Researcher: The target is a CoA pyrophosphatase from Pseudomonadota: MVRGDAHMPAAVLVPLVLRDDAASVLLTRRTDHLHHHPGQISFPGGRVEKGDASPVATALRETQEEIGLGADRVELIGALPDYFTGTGFRVTPVVGLVHPPFELTLDTFEVAEAFEVPLSHFLDPANHLRHSLEIEGRTRHFHAMPYGDYYIWGATAGMLMSLYRVMTEVDPVRS

The starting design is a 71-residue minibinder: MTKEEKIAKKLEEFERKGEKEAKEQGNEKHFKRMMKLLKRNPKAARIFVDLLLPENLFSFLYQLFDNLDKR

Structure prediction before any mutation:
């Protein structure tokens, strides 16, 4: 079995909001009452559903549902490599440009807030915390990228690390 | 020179150098796709050109295109 065949397919939007002189990343915080991952910070997104034509469709549908940001406000430019979560998901991170002005309408049952973090924050390695724990004789590494009172970690930090690497590391085969 | 003029000059040099390299490396399709994207998004072009070295911007967008094309 190829890695990923046993994983549940999901997709997220990595929304790069184009402000006057800088880009920011639009993120959400889950409400505290949810059964899974209460209060966690994540990209808009969710499971691929029957009827989604592609992971792109999933990302845009979930973004509309969760924060009311319409597909007409998002210009897709590409994707990051698939991210495999420890909870059994294969996540396709779809990257899109978001053009202000726009308004959000949050699904307040699922989403407590939506907020922006400067892209430059995630591109500064001083903001990349790395934790290690020993579990059953193995060292496990976790990334976190705190921003003010927001603690961004887990799969979200993993995908932001992927964005960082894609933006700052030149592919030797192509250079 | 204003910030806008400096960025515009960087973008012109970026396009000239990138076109030459794309021809030499057989990357004309990705280069055209990238330039089309940047020209229709001048705000994004200014932000990325200011934020990234030219070789990193090439690599960034080409990788995004490749990953999307696999889907």
């Amino acid at each position: 079995m190829v890695r990923g065949d046993a994983h549940m397919p999901a997709a997220v939007l990595v929304p790069l909001v184009l402000r006057d002189d800088a880009a920011s990343v639009l993120l959400t915080r889950r409400t505290d009452h949810l059964h899974h991952h209460p209060g966690q910070i994540s990209f808009p997104g969710g499971r691929v559903e029957k009827g989604d034509a592609s992971p792109v469709a999933t990302a845009l549908r979930e973004t509309q549902e969760e924060i009311g940001l319409g597909a007409d406000r998002v210009e897709l430019i590409g994707a990051l490599p698939d991210y495999f979560t420890g909870t059994g998901f294969r996540v396709t991170p779809v990257v899109g440009l978001v053009h202000p002005p726009f308004e959000l309408t949050l699904d307040t049952f699922e989403v407590a807030e939506a907020f922006e973090v400067p892209l430059s924050h995630f591109l500064d390695p001083a903001n990349h915390l790395r934790h290690s724990l020993e579990i059953e004789g193995r060292t496990r590494h976790f990334h976190a990228m705190p921003y003010g009172d927001y603690y961004i970690w887990g799969a979200t930090a993993g995908m932001l690390m992927s964005l960082y690497r894609v933006m700052t590391e030149v592919d030797p085969v192509r250079s | 020179m204003t910030k806008e003029e400096k960025i515009a000059k960087k973008l012109e040099e970026f396009e000239r150098k990138g076109e030459k390299e794309a021809k030499e490396q057989g990357n004309e399709k990705h280069f055209k796709r990238m330039m089309k994207l940047l020209k229709r998004n001048p705000k994004a072009a200014r932000i990325f050109v200011d934020l990234l070295l030219p070789e990193n911007l090439f690599s960034f967008l080409y990788q995004l295109f490749d990953n999307l094309d696999k889907r």

What does the site look like?

Modeller: It is largely hydrophobic, with charged edges. The binder's second helix meets target Glu75 and Ile77, and its third covers target Leu18, Leu123 and Met167. Its fourth runs from target Val166 and Thr168 to the stretch between Ile77 and Pro81. All structures and binding outcomes here come from computation, not measurement.

Researcher: The first step changes the binder by L37I, N56G and D66E. What happens?

Modeller: It is predicted to be strongly deleterious. Ile37 still rests against target Ile77, but Gly56 gives up the packing against target Thr168, and Glu66 loses aspartate's salt bridge to target Arg174. Glycine may also destabilize the fourth helix. The start remains the working design.

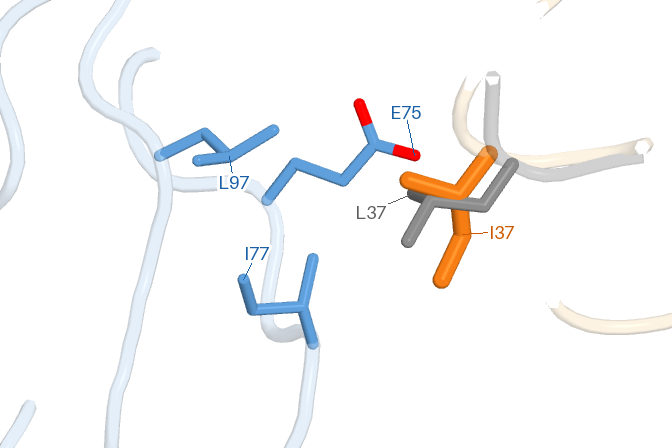
L37I is shown with the old side chain gray, the new one orange, and target Glu75, Ile77 and Leu97 blue. In every panel, a dashed line is a polar contact in that particular model; a bond that most other predictions lack is treated as absent in the text.

Researcher: What about K43Y, S59I and Y62E?

Modeller: The prediction is sharply deleterious, and the binder cannot be placed reliably. Lys43 originally lies against target Leu18, while Ser59 and Tyr62 only graze the target's C-terminal region. A rigid ring may fit beside Leu18 less well than lysine's flexible chain.

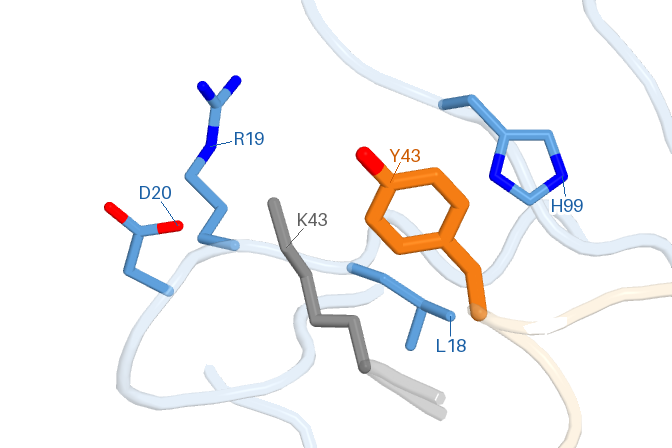
K43Y is shown near target Leu18, Arg19, Asp20 and His99.

Researcher: And H30Q, A44M, L64V and N67Y?

Modeller: These are predicted to be highly deleterious, leaving the pose uncertain. In the working design, Leu64 nestles against target Ile77, Gly78, Ala79 and Val95, and Asn67 hydrogen-bonds to the backbone of that alanine. Valine has less reach and tyrosine lacks the amide, while Met44 might crowd target Leu18.

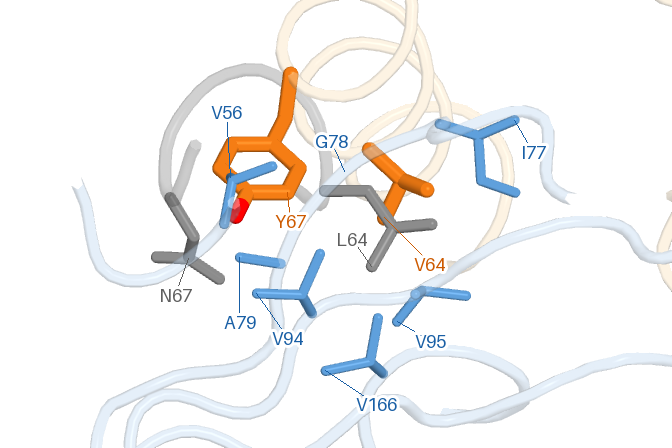
L64V and N67Y are laid onto the earlier pose, beside target Ile77, Gly78, Ala79 and Val95.

Researcher: How do L52F, E55Y, Q63K and R71F fare?

Modeller: A large deleterious effect is predicted. Lys63 keeps the contact with target Val166, and the new rings all find partners. However, Phe71 forfeits the salt bridge to target Asp82, and binder Phe48 loses target Met167, possibly displaced by Phe52. Extra packing does not guarantee a better design.

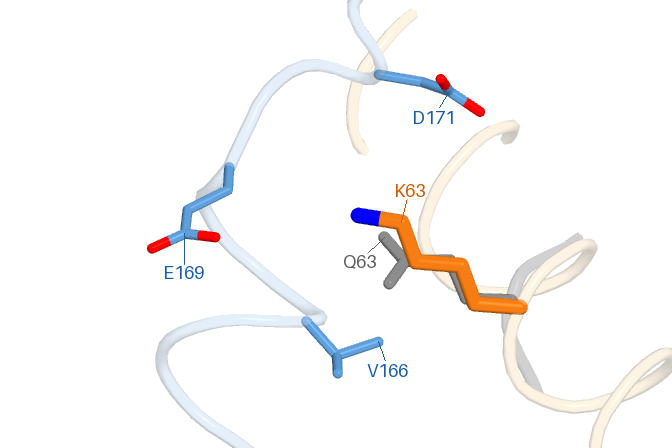
Q63K is shown with target Val166, Glu169 and Asp171.

Researcher: What comes of L37M, I47Q and L61A?

Modeller: This step is predicted to be strongly deleterious, with no dependable pose. Ile47 normally sits against target Leu18, Asp21, Ala22 and Ala23, where polar glutamine may be a poorer cover. The other substitutions alter leucines near target Ile77.

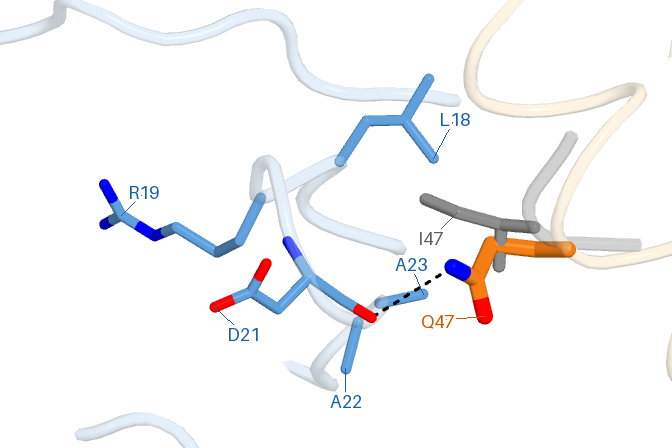
I47Q is shown beside target Leu18, Asp21, Ala22 and Ala23.

Researcher: Next are L37T, N41P, L64M and R71T.

Modeller: Together they are predicted to be severely deleterious. Met64 retains the backbone hydrogen bond to target Ala79, but Thr37 only brushes target Ile77. Pro41 loses the hydrogen bonds to target Glu75 and His99, and Thr71 loses the salt bridge. Both edges of the interface appear to loosen.

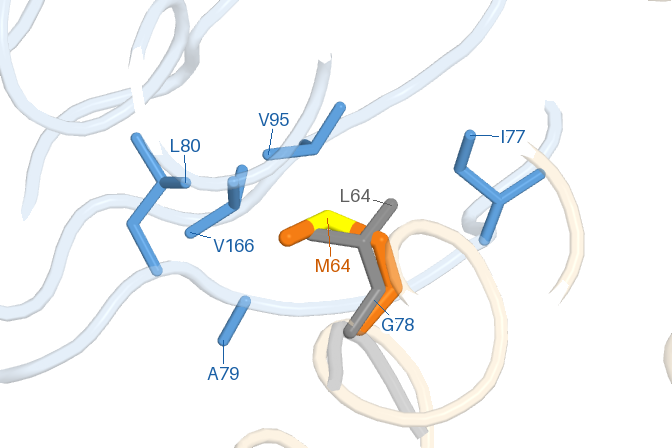
L64M is shown among target Ile77, Gly78, Ala79, Leu80 and Val95.

Researcher: What of K43G, A44V, L52M and L68M?

Modeller: The set is predicted to be deleterious, though less so than the earlier ones. Val44 adds target Leu97, Met52 keeps target Met167, and Met68 trades target Ala79 for Val56. Gly43 loses target Leu18 and may weaken the third helix, perhaps outweighing any gains.

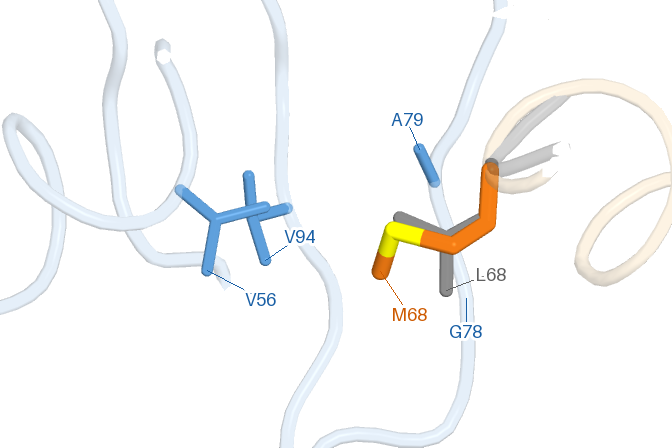
L68M is shown with target Val56, Gly78, Ala79 and Val94.

Researcher: And L52F, N67W and R71N?

Modeller: They are predicted to be highly deleterious, and the binder's placement is unclear. Tryptophan replaces the amide that bonds to target Ala79 with a bulky ring, and Asn71 has no charge to pair with target Asp82. Either could contribute, as could Phe52.

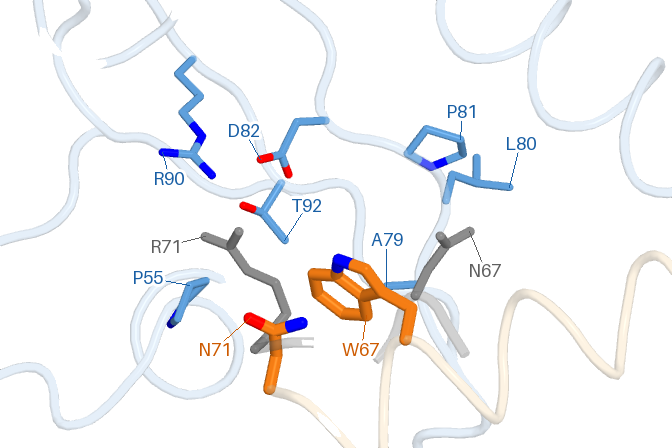
N67W and R71N are laid onto the earlier pose, near target Ala79, Pro81, Asp82 and Thr92.

Researcher: What do K43S, S59H and L61N do?

Modeller: Their predicted effect is strongly deleterious, again without a trustworthy pose. Serine is probably too short to cover target Leu18. Leu61 hardly meets the target, so a polar replacement might instead disturb the binder's own core.

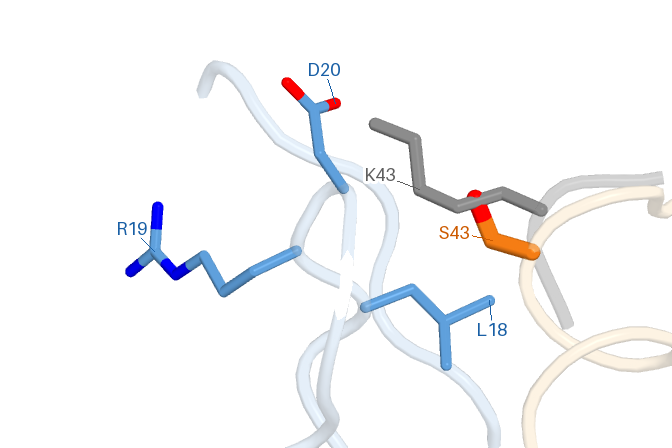
K43S is shown near target Leu18, Arg19 and Asp20.

Researcher: How about L37R, E55D, L64I and L68K?

Modeller: This combination is predicted to be sharply deleterious, and its contacts cannot be read reliably. Charged residues replace the leucines facing target Ile77, Gly78 and Ala79, which offer no countercharge. Isoleucine's different branching may also matter at position 64.

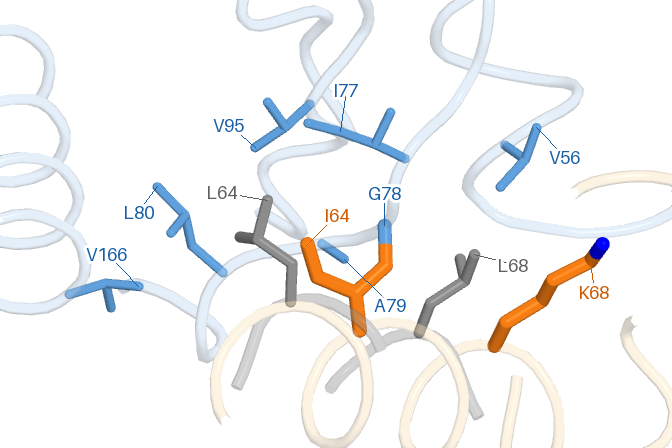
L64I and L68K are shown with target Val56, Ile77, Gly78, Ala79 and Val95.

Researcher: What follows from N56Q, S59N and L68M?

Modeller: This step is predicted to be beneficial, and all three substitutions enter the working design. The longer Gln56 keeps target Thr168, hydrogen-bonds to its backbone and reaches target Val170. Asn59 bonds to the backbone of target Glu169, which serine only skimmed. Met68 adds target Val56, although binder Asn41 loses its bond to target His99. The new hydrogen bonds plausibly help, but no substitution is tested alone.

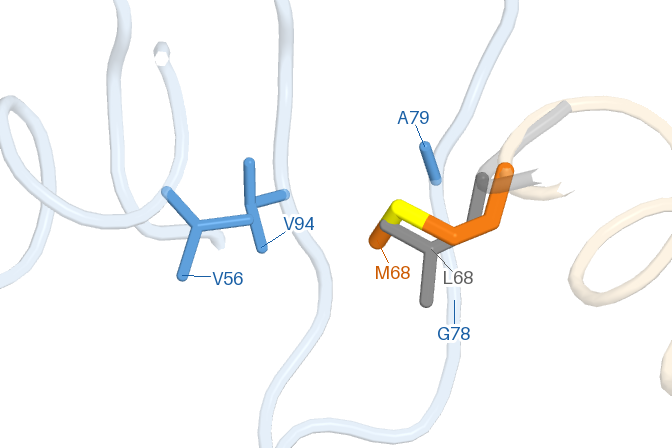
L68M is shown against target Val56, Gly78, Ala79 and Val94.

Researcher: From there, what about R40I, Y62F and L64N?

Modeller: The result is predicted to be severely deleterious, with no settled pose. Isoleucine cannot form Arg40's salt bridge to target Glu75, and Asn64 would put a polar amide on a hydrophobic patch. The working design stays unchanged.

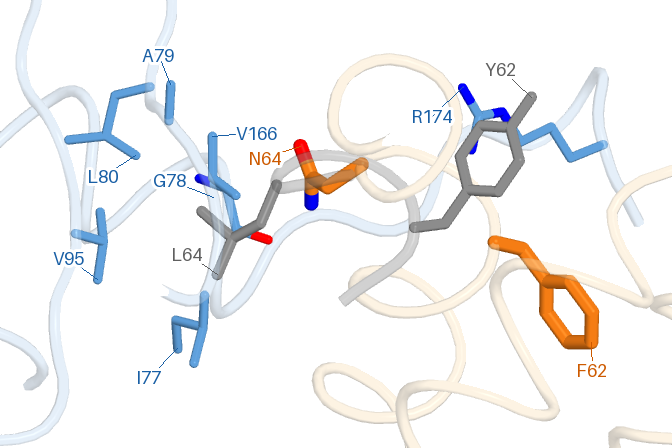
L64N and Y62F are laid onto the earlier pose, with target Ile77, Ala79, Val95 and Arg174.

Researcher: And N41T, F60Y, Y62E and N67V?

Modeller: These too are predicted to be strongly deleterious, and the geometry is uncertain. They remove the asparagines that bond to target Glu75 and Ala79. Phe60 lies against target Val166 and Met167, where an added hydroxyl might lack a partner.

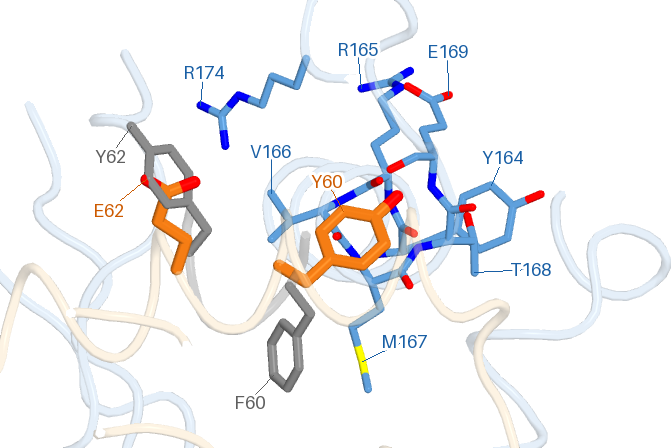
F60Y and Y62E are laid onto the earlier pose, near target Val166, Met167 and Arg174.

Researcher: What happens with E21I, R40K, Y62F and R71L?

Modeller: The prediction is beneficial, so all four are carried forward. Lys40 preserves the salt bridge to target Glu75 and also leans against it, while binder Asn41 regains target His99. Leu71 keeps target Thr92 but loses arginine's links to target Leu80 and Asp82, so those appear dispensable here. Binder Leu51 and Met68 also shed contacts with target Leu119 and Ala79, respectively. Ile21 and Phe62 have little or no target contact, and the interface alone does not fully explain the gain.

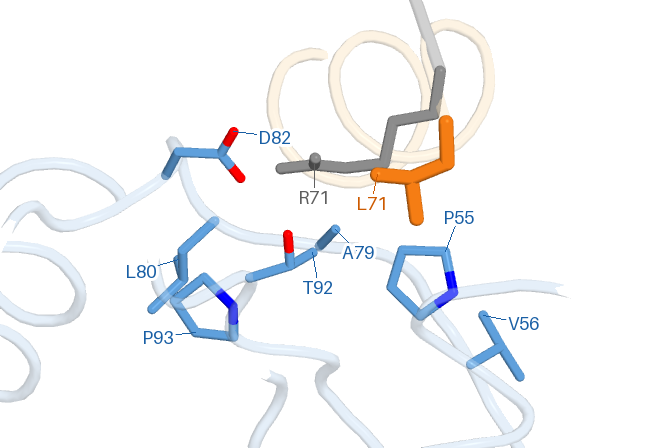
R71L is shown near target Pro55, Leu80, Asp82 and Thr92.

Researcher: How do R46V, L52F, L64R and N67E compare with that design?

Modeller: They are predicted to be highly deleterious, leaving no reliable placement. Arg64 would bring charge to the nonpolar surface around target Val95, and Glu67 cannot donate a side-chain hydrogen bond as asparagine can.

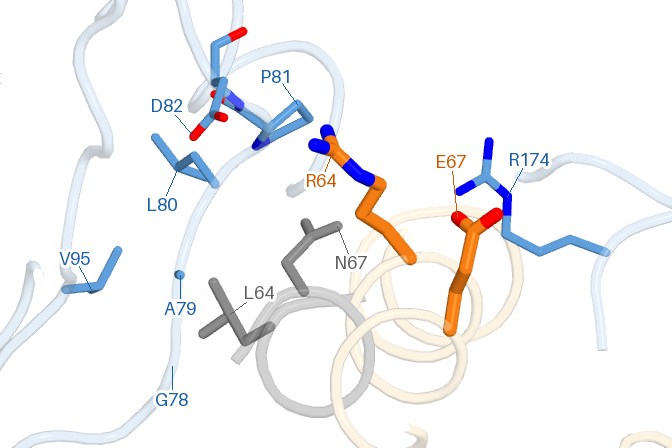
L64R and N67E are laid onto the earlier pose, beside target Ala79, Leu80, Pro81 and Val95.

Researcher: What about N27M, L51H and L64K?

Modeller: A strongly deleterious outcome is predicted, with the pose unresolved. Asn27 has no stable target contact, but Leu51 meets target Leu123 and Leu64 meets target Ile77 and Val95. Polar or charged replacements probably suit those partners poorly.

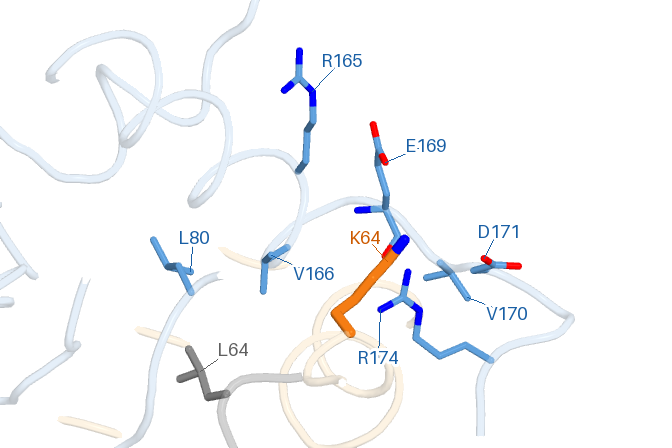
L64K is laid onto the earlier pose, with target Leu80, Val166, Glu169 and Arg174.

Researcher: Which design is best overall?

Modeller: The one carrying E21I, R40K, N56Q, S59N, Y62F, L68M and R71L, together predicted to be strongly beneficial relative to the start: MTKEEKIAKKLEEFERKGEKIAKEQGNEKHFKRMMKLLKKNPKAARIFVDLLLPEQLFNFLFQLFDNMDKL

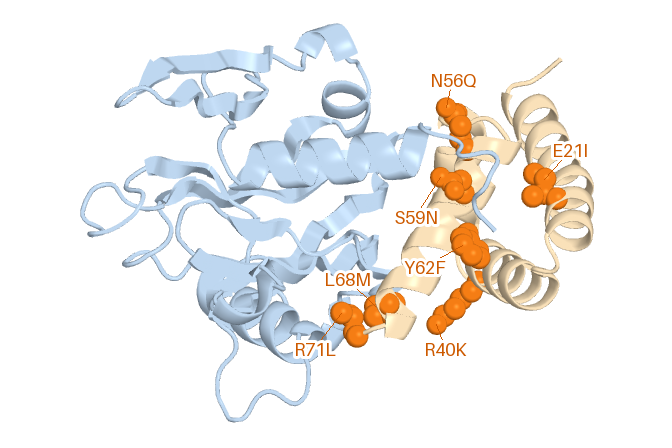
The final complex shows the target pale blue, the binder pale orange and the changed side chains as orange spheres.

Researcher: What does this target want from a binder?

Modeller: The predictions favor a hydrophobic center. Binder Leu37, Leu64 and Met68 cover the target strand around Ile77 and Gly78, while binder Phe48, Leu52 and Phe60 surround target Met167. Binder Lys43, Ala44 and Ile47 cover target Leu18, and binder Leu51 meets target Leu123.

Around that center, they favor a positive charge at binder position 40 for target Glu75, and amides at 41, 56, 59 and 67, the last three bonding to target backbone. Position 71 can be leucine.

They disfavor sets that put charge on the hydrophobic patches, glycine in the interface helices or phenylalanine at 52. Every step replacing Leu37, Lys43, Leu64 or Asn67 is also predicted to be deleterious. Those binder residues are sensible to keep, although the substitutions always come in groups and their individual effects remain inferences.